Fitting a minibinder to a helix on a putative glyoxalase

The surface this binder covered was a helix and the short stretch of loop and strand after it, with acidic side chains at one end of the helix, a small hydrophobic patch in the middle and polar residues at the other end. It belonged to a putative lactoylglutathione lyase from Deinococcaceae, assigned to the glyoxalase/bleomycin resistance protein/dioxygenase superfamily. All the structures and outcomes here came from computation, and none from measurement.

The target's sequence was: MLRALETCLYADDLALAEPFYTEVLGLTLHSKVAGRHLFYQLEGSMLLIFSPAGLAQTNGVPSHSGKAGGHACLAIARDQTDGWEARLISHGLEVTRYAWGDRGESLYFHDPAGNVLELAPPSIWGILDA

The starting minibinder, 66 residues long, was: QEEILAEIFKGYEIVNVVERIDKNGRKRYLVVARKKDDDGSYRRYVAIIKEDDNGKLTLSSLEEVN

Predicted starting complex, target first:
């Protein structure tokens, strides 16, 4: 059975992106290569932030690329939505809160590169937390 | 409600307040506040204020953020 292991986003300026993912989102940095990538450890998966310019230098694996306007959703517990909204606002972010009926609510905002980030409970997809 | 929030956050500067209303019409407030330390730096806080069944506002959580 396949599971998603990695989610990739792209950012031209990794030095600008790093404090956002590390400090604002509080993610655990797994590893980084200046000018190429930031790898963050999630629960059971990885978030990979790549510089498109840094991906031109390959180490034997196929290269990939993307532009600004990527999207990723990170899962949160349903009862954490208010706390996350308050935290994001406290860092000066513009947050859109959207309700999926009685399944839960999403918080949408942008990273410094213009990727659209989302925090949402798995219940918006009918997925049980465990 | 402004007077109650000002009392709860006495000694803080309220930076932002967002009102949310649940499906039963009960209000809650997401509050961003800051407090100046002796060295002139600021510490930031986020708080959740909830309305009970009688319309009373109470502090549900208060946490420092970086």
């Amino acid at each position: 059975m396949l599971r998603a292991l990695e989610t990739c986003l792209y950012a031209d300026d990794l030095a600008l992106a790093e404090p956002f993912y590390t400090e604002v989102l509080g993610l655990t940095l797994h590893s980084k290569v200046a000018g190429r990538h930031l790898f963050y450890q999630l629960e059971g998966s990885m978030l990979l932030i790549f510089s498109p310019a840094g991906l031109a230098q390959t180490n034997g694996v196929p290269s990939h690329s993307g532009k600004a306007g990527g999207h990723a959703c990170l899962a949160i517990a349903r009862d954490q939505t208010d706390g996350w909204e308050a935290r994001l606002i406290s860092h000066g972010l513009e947050v859109t809160r959207y309700a999926w009926g009685d399944r839960g609510e999403s918080l949408y905002f942008h990273d410094p590169a213009g990727n659209v980030l989302e925090l949402a409970p798995p219940s918006i997809w009918g997925i049980l937390d465990a | 409600q402004e007077e109650i929030l000002a009392e709860i956050f006495k000694g803080y500067e309220i930076v932002n307040v967002v009102e949310r209303i649940d499906k039963n019409g009960r209000k809650r407030y997401l509050v961003v506040a800051r407090k100046k330390d002796d060295d002139g730096s600021y510490r930031r806080y986020v708080a959740i204020i909830k309305e009970d069944d009688n319309g009373k506002l109470t502090l549900s959580s208060l946490e420092e953020v970086n």

The binder laid a sheet across the helix. From its first strand, Asn16 rested on target Ile89, while Arg20 formed a salt bridge with target Glu85 and lay against target Arg97. From the second, Arg28 paired with target Asp82, Leu30 covered target Asp82 and Glu85, and Val32 met target Ile89 and Ser90. From the third, Val46 sat on target Ala86 and Ile48 on target Asp82. At the binder's tail, Asn66 made a backbone hydrogen bond to target His91.

1. The first candidate had glycine in place of Leu30, serine in place of Val65 and leucine in place of Asn66. The way I saw it, this was a large loss for predicted binding. No reliable bound arrangement emerged. Glycine removed the side chain covering target Asp82 and Glu85, and it tends to destabilize strands, so I suspected that edit, though the tail edits near target His91 could have contributed.

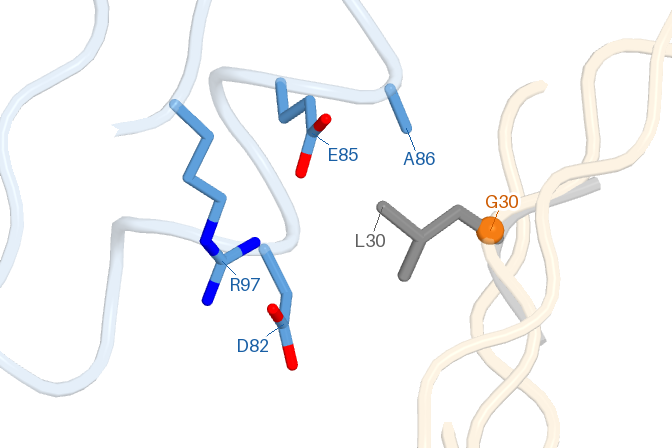
Glycine in place of Leu30, laid onto the earlier design's pose, with the old side chain gray, the new residue orange and target Asp82, Glu85, Ala86 and Arg97 blue. Dashes in these pictures mark polar contacts in a single prediction; the text follows the consensus of the predictions, so the two can differ.

2. The next candidate, again built on the starting design, had leucine in place of Arg44. Predicted binding after this edit deteriorated sharply. The arginine, on the third strand, had only grazed target Ser90 and His91, yet without it the binder could not be placed with confidence. Such light contacts hardly explained the loss, although a branched hydrophobic residue may have suited this polar end of the helix poorly.

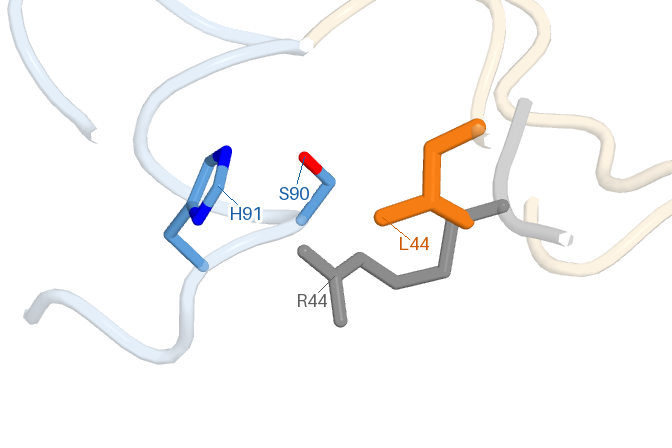
Leucine in place of Arg44, beside target Ser90 and His91.

3. Lysine in place of Arg20, leucine in place of Arg28 and lysine in place of Arg44 greatly weakened modelled binding to the target. There was no convincing complex, and the starting design stayed. Leucine could not preserve the salt bridge to target Asp82, and the shorter Lys20 may have reached target Glu85 less well, but I could not divide the blame among the edits.

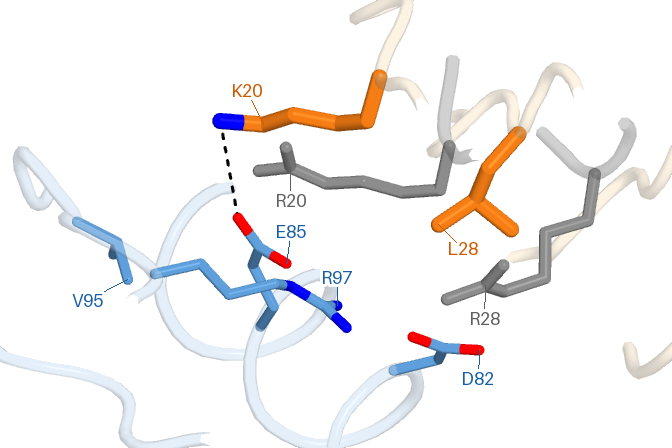
Lysine in place of Arg20 and leucine in place of Arg28, with target Asp82, Glu85, Val95 and Arg97.

4. Then came arginine in place of Asn16, on the first strand. I read this as a gain for predicted binding. Arginine rested on target Ile89 as asparagine had, and its longer carbon stem plausibly covered that hydrophobic side chain better. The gain came even though binder Asn66 lost its backbone hydrogen bond to target His91. This candidate became the best design so far.

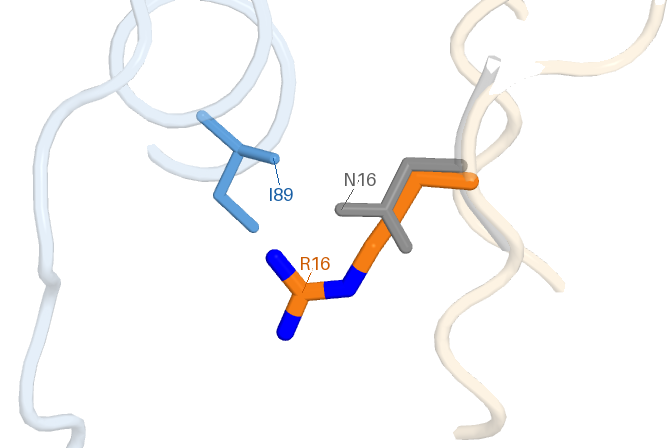
Arginine in place of Asn16, next to target Ile89.

5. With arginine in place of Ser41, computed binding remained comparable. Neither residue made steady contact with the target from this part of the third strand, so the added charge presumably had no partner within reach. The edit was not kept.

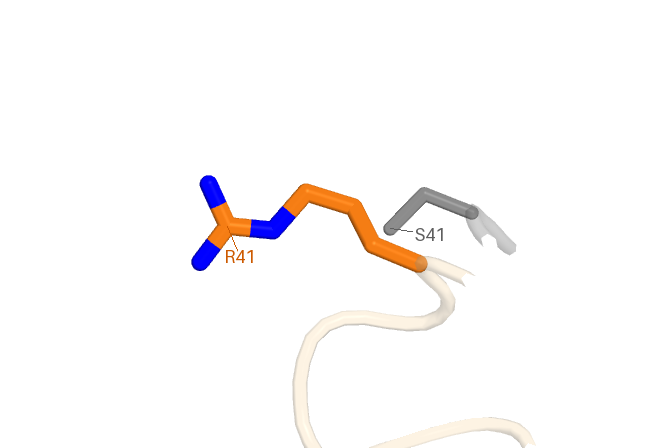
Arginine in place of Ser41, with no target residue close enough to draw.

6. Aspartate in place of Arg28 severely weakened predicted binding. The binder no longer had a dependable position, and the edit was dropped. Arginine had leaned on target Asp82 and formed a salt bridge with it, despite the like charge of target Arg97 nearby. An acid might have suited Arg97, but I inferred that complementing Asp82 mattered much more.

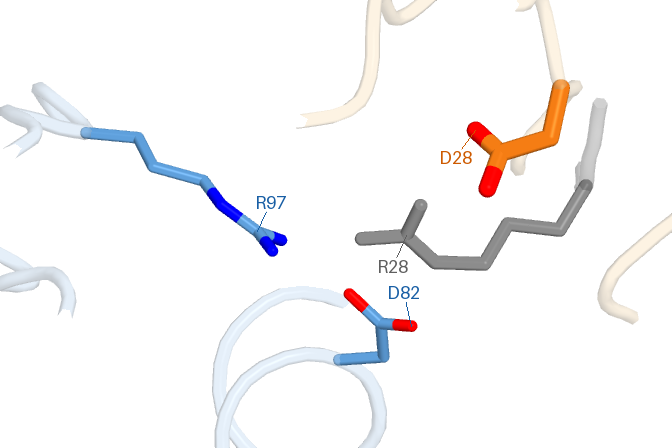
Aspartate in place of Arg28, with target Asp82 and Arg97.

7. This candidate combined phenylalanine in place of Tyr29, alanine in place of Val32 and alanine in place of Val46. To my eye, it was a gain for modelled binding. Ala32 touched target Ile89 and Ser90, where valine by then touched only Ser90. Ala46 stayed on target Ala86, which binder Leu30 now reached too. Smaller side chains perhaps let the sheet settle closer, though no edit was isolated, and position 29 had no steady target contact either way. All three were carried forward.

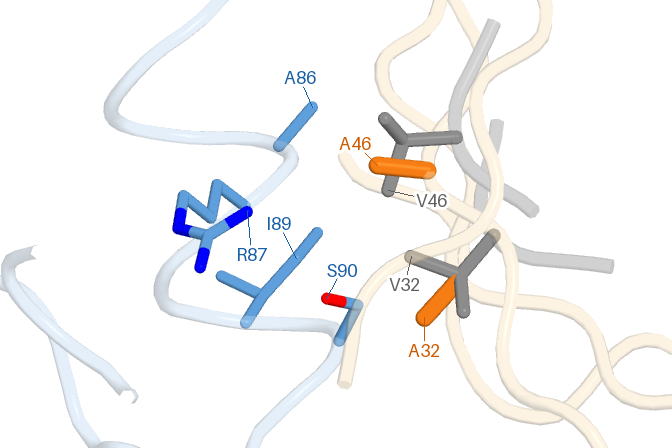
Alanine in place of both Val32 and Val46, with target Ala86, Arg87, Ile89 and Ser90.

8. With valine back in place of Ala32, predicted binding deteriorated badly. Alanine had fitted against target Ile89 and Ser90, whereas valine gave no trustworthy complex. Valine had been tolerated earlier, alongside binder Tyr29 and Val46, so its cost seemed to depend on context: the newer fit may have left no room for a branched side chain. Alanine stayed.

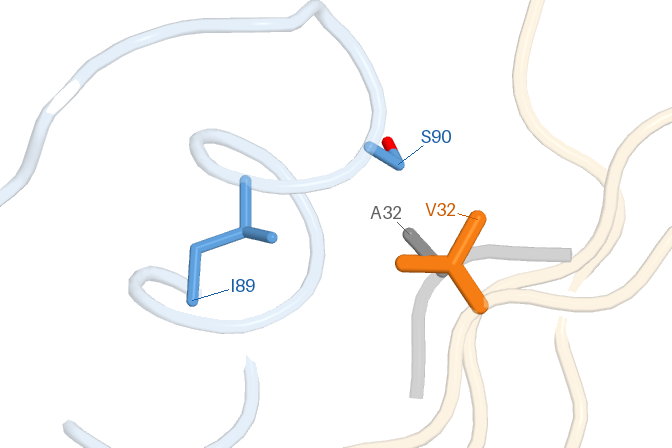
Valine in place of Ala32, beside target Ile89 and Ser90.

9. Phenylalanine in place of Arg28, histidine in place of Arg44 and proline in place of Val65 weakened computed binding. Phenylalanine still lay on target Asp82, but without a salt bridge. Histidine lost the hydrogen bond that Arg44 by now made to target His91, and proline kept valine's contact with target Arg87 but not with His91. Binder Val18 gained target Ile89, while binder Leu30 lost Asp82. Both ends of the interface seemed to have loosened, and the candidate was set aside.

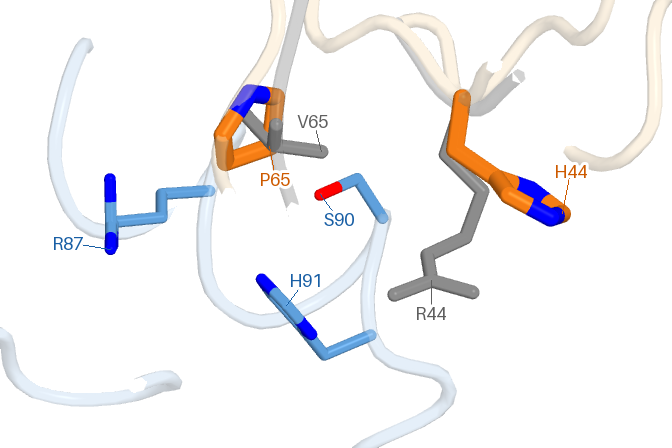
Proline in place of Val65 and histidine in place of Arg44, with target Arg87, Ser90 and His91.

10. Next were tyrosine in place of Val18, glutamine in place of Arg44 and isoleucine in place of Tyr45. I took these as a heavy loss for predicted binding. The complex became uncertain, and none was kept. Val18 had only brushed target Glu85 and Ile89, and Tyr45 target Ser90. Crowding by the new tyrosine or loss of the positive charge near target His91 could have been responsible.

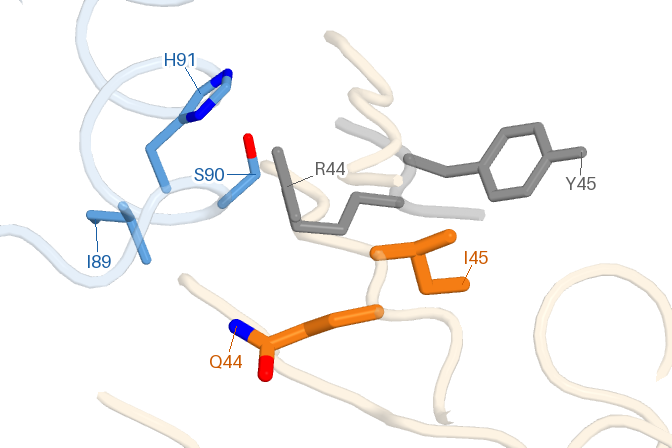
Glutamine in place of Arg44 and isoleucine in place of Tyr45, with target Ile89, Ser90 and His91.

11. With glutamine in place of Val15, lysine in place of Arg44 and asparagine in place of Ser61, modelled binding remained about the same. Positions 15 and 61 had no lasting target contact before or after. Lysine gave up the hydrogen bond and merely skimmed target Ser90 and His91, suggesting that a long, positive side chain mattered more here than that particular bond. The best design so far did not change.

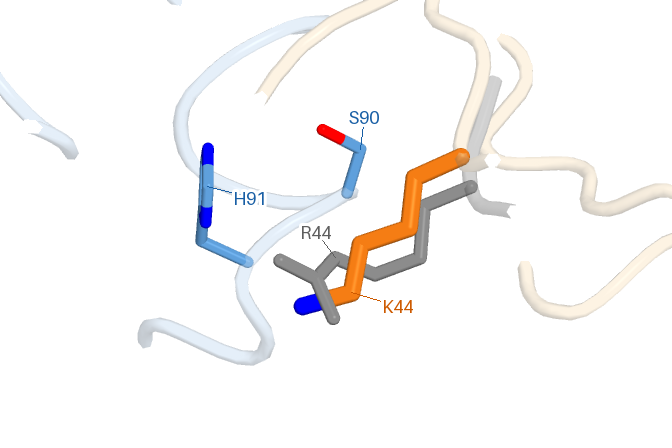
Lysine in place of Arg44, near target Ser90 and His91.

12. Proline in place of Arg16, valine in place of Ala46 and methionine in place of Ile48 greatly weakened predicted binding. No clear bound arrangement survived, and the edits were dropped. Arg16 had by now added a hydrogen bond to the backbone of target Leu93, which proline could not supply. Proline also disrupts strands, and the other edits may have crowded target Ala86 and Asp82, so the cause remained open.

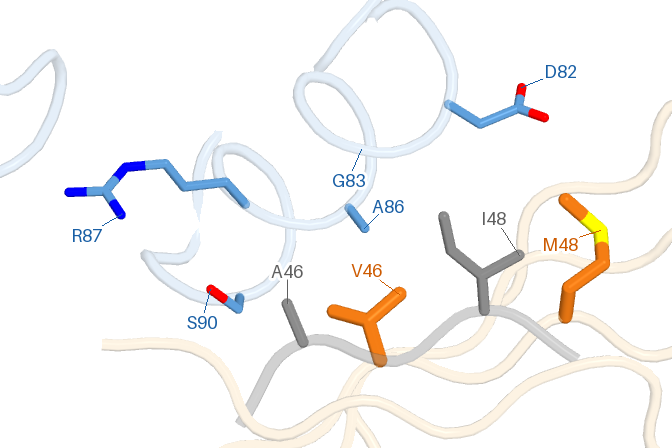
Valine in place of Ala46 and methionine in place of Ile48, with target Asp82, Gly83, Ala86, Arg87 and Ser90.

13. Another candidate had lysine in place of Ala32, leucine in place of Ala46 and phenylalanine in place of Asn66. As I saw it, this was a major loss for computed binding. The binder found no credible position, so the edits went no further. Asn66 had made only glancing contacts, but the alanines had sat directly against target Ala86, Ile89 and Ser90, where larger side chains probably held the sheet off the helix.

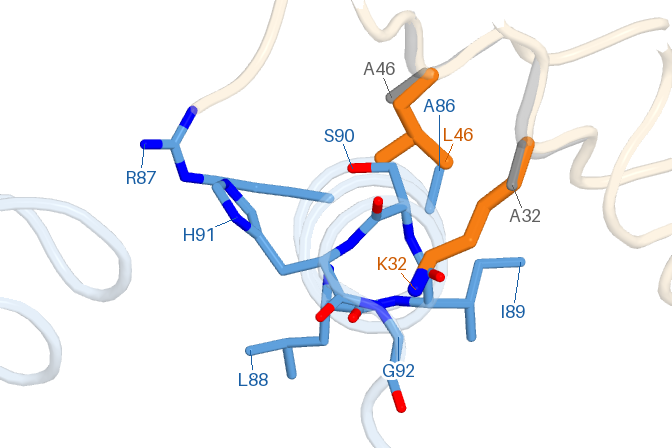
Leucine in place of Ala46 and lysine in place of Ala32, laid onto the earlier design's pose, with target Ala86 through Gly92.

14. With tyrosine in place of Ser61, on the fourth strand, predicted binding deteriorated. Neither residue steadily touched the target, and binder Tyr45 even gained a backbone hydrogen bond to target Ser90. The contacts did not explain this result, and serine was retained.

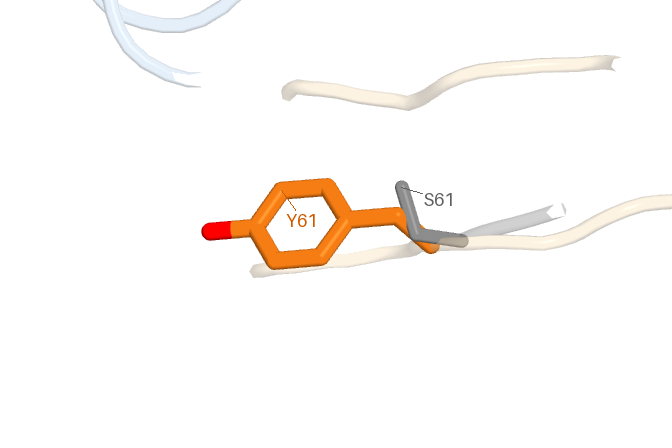
Tyrosine in place of Ser61, with no target residue near enough to show.

15. Methionine in place of Arg16, methionine in place of Arg44 and asparagine in place of Tyr45 sharply weakened modelled binding. The complex was too uncertain to inspect, and the candidate was discarded. Methionine offered length, but neither arginine's charge nor its hydrogen bonds to the backbone of target Leu93 and to target His91. Those were plausible losses, although asparagine, a poor strand former, may also have contributed.

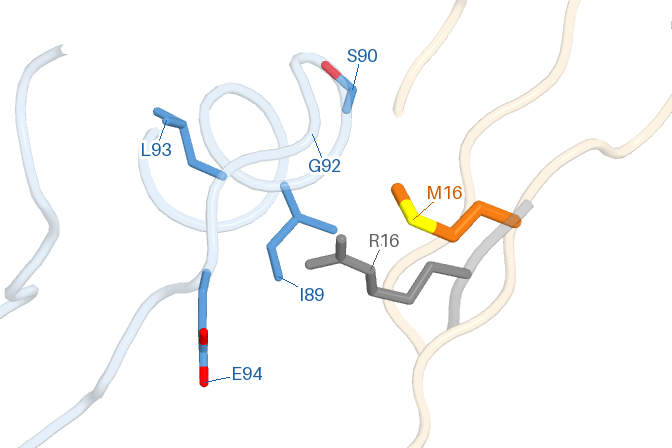
Methionine in place of Arg16, with target Ile89, Ser90, Gly92, Leu93 and Glu94.

16. Then came isoleucine in place of Leu30, lysine in place of Arg44 and arginine in place of Glu64. In my reading, these were a gain for predicted binding. Isoleucine covered target Asp82, Glu85 and Ala86 as leucine had, lysine traded the bond to target His91 for a light touch on Ser90, and position 64 still lacked steady contact. However, binder Tyr45 and Val65 gained backbone hydrogen bonds to target Ser90 and His91, respectively. Isoleucine's preference for strands may have helped, but no single edit could take the credit. All three entered the best design so far.

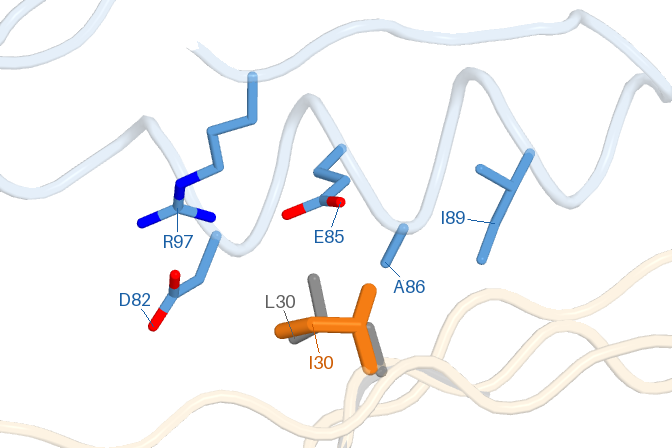
Isoleucine in place of Leu30, with target Asp82, Glu85, Ala86, Ile89 and Arg97.

17. With threonine in place of Ile4, tyrosine in place of Arg28 and alanine in place of Asp53, computed binding deteriorated. Tyrosine lay against target Asp82 and hydrogen bonded to it and to target Arg97, and binder Ile30 gained contact with target Ile89, but the salt bridge was gone. Neutral bonds may have been a poor substitute, though the helix and loop edits at positions 4 and 53, neither steadily touching the target, could have affected the fold. These edits were not adopted.

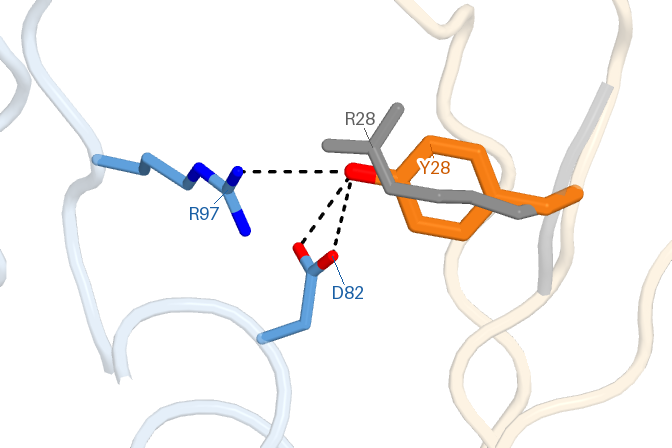
Tyrosine in place of Arg28, with target Asp82 and Arg97.

The best design overall was candidate 16, predicted to bind far better than the start. Its sequence was: QEEILAEIFKGYEIVRVVERIDKNGRKRFIVAARKKDDDGSYRKYAAIIKEDDNGKLTLSSLERVN

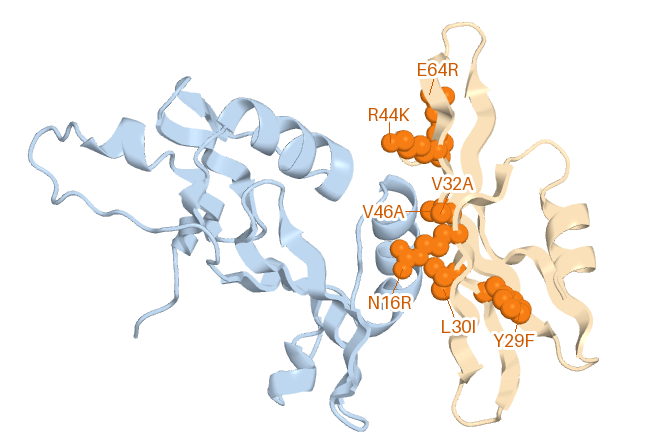
The whole final complex, with the target pale blue, the binder pale orange and the side chains that differ from the start as orange spheres.

So what did this target want from a binder? At the acidic end of the helix, the predictions favored binder Arg28 against target Asp82, accompanied by binder Arg20 against Glu85, although Arg20 was never edited alone. Across the middle, they favored alanines at binder positions 32 and 46, facing target Ala86, Ile89 and Ser90, with larger hydrophobic residues alongside at positions 30 and 48. At the far end, they favored binder Arg16, which in the final design covered target Ile89, bonded to the backbone of Leu93 and formed a salt bridge with Glu94. Arginine or lysine suited binder position 44, while binder Tyr45 added a backbone hydrogen bond to target Ser90, and binder Val65 did the same with target Arg87 and His91.

The predictions argued most directly against an acid at binder position 28, leucine at 44, tyrosine at 61, and valine at 32 once Ala46 and Phe29 were present. Less directly, because the edits came in groups, they disfavored neutral residues at 28 or 44, bulk at 46, and glycine or proline in the strands that met the helix.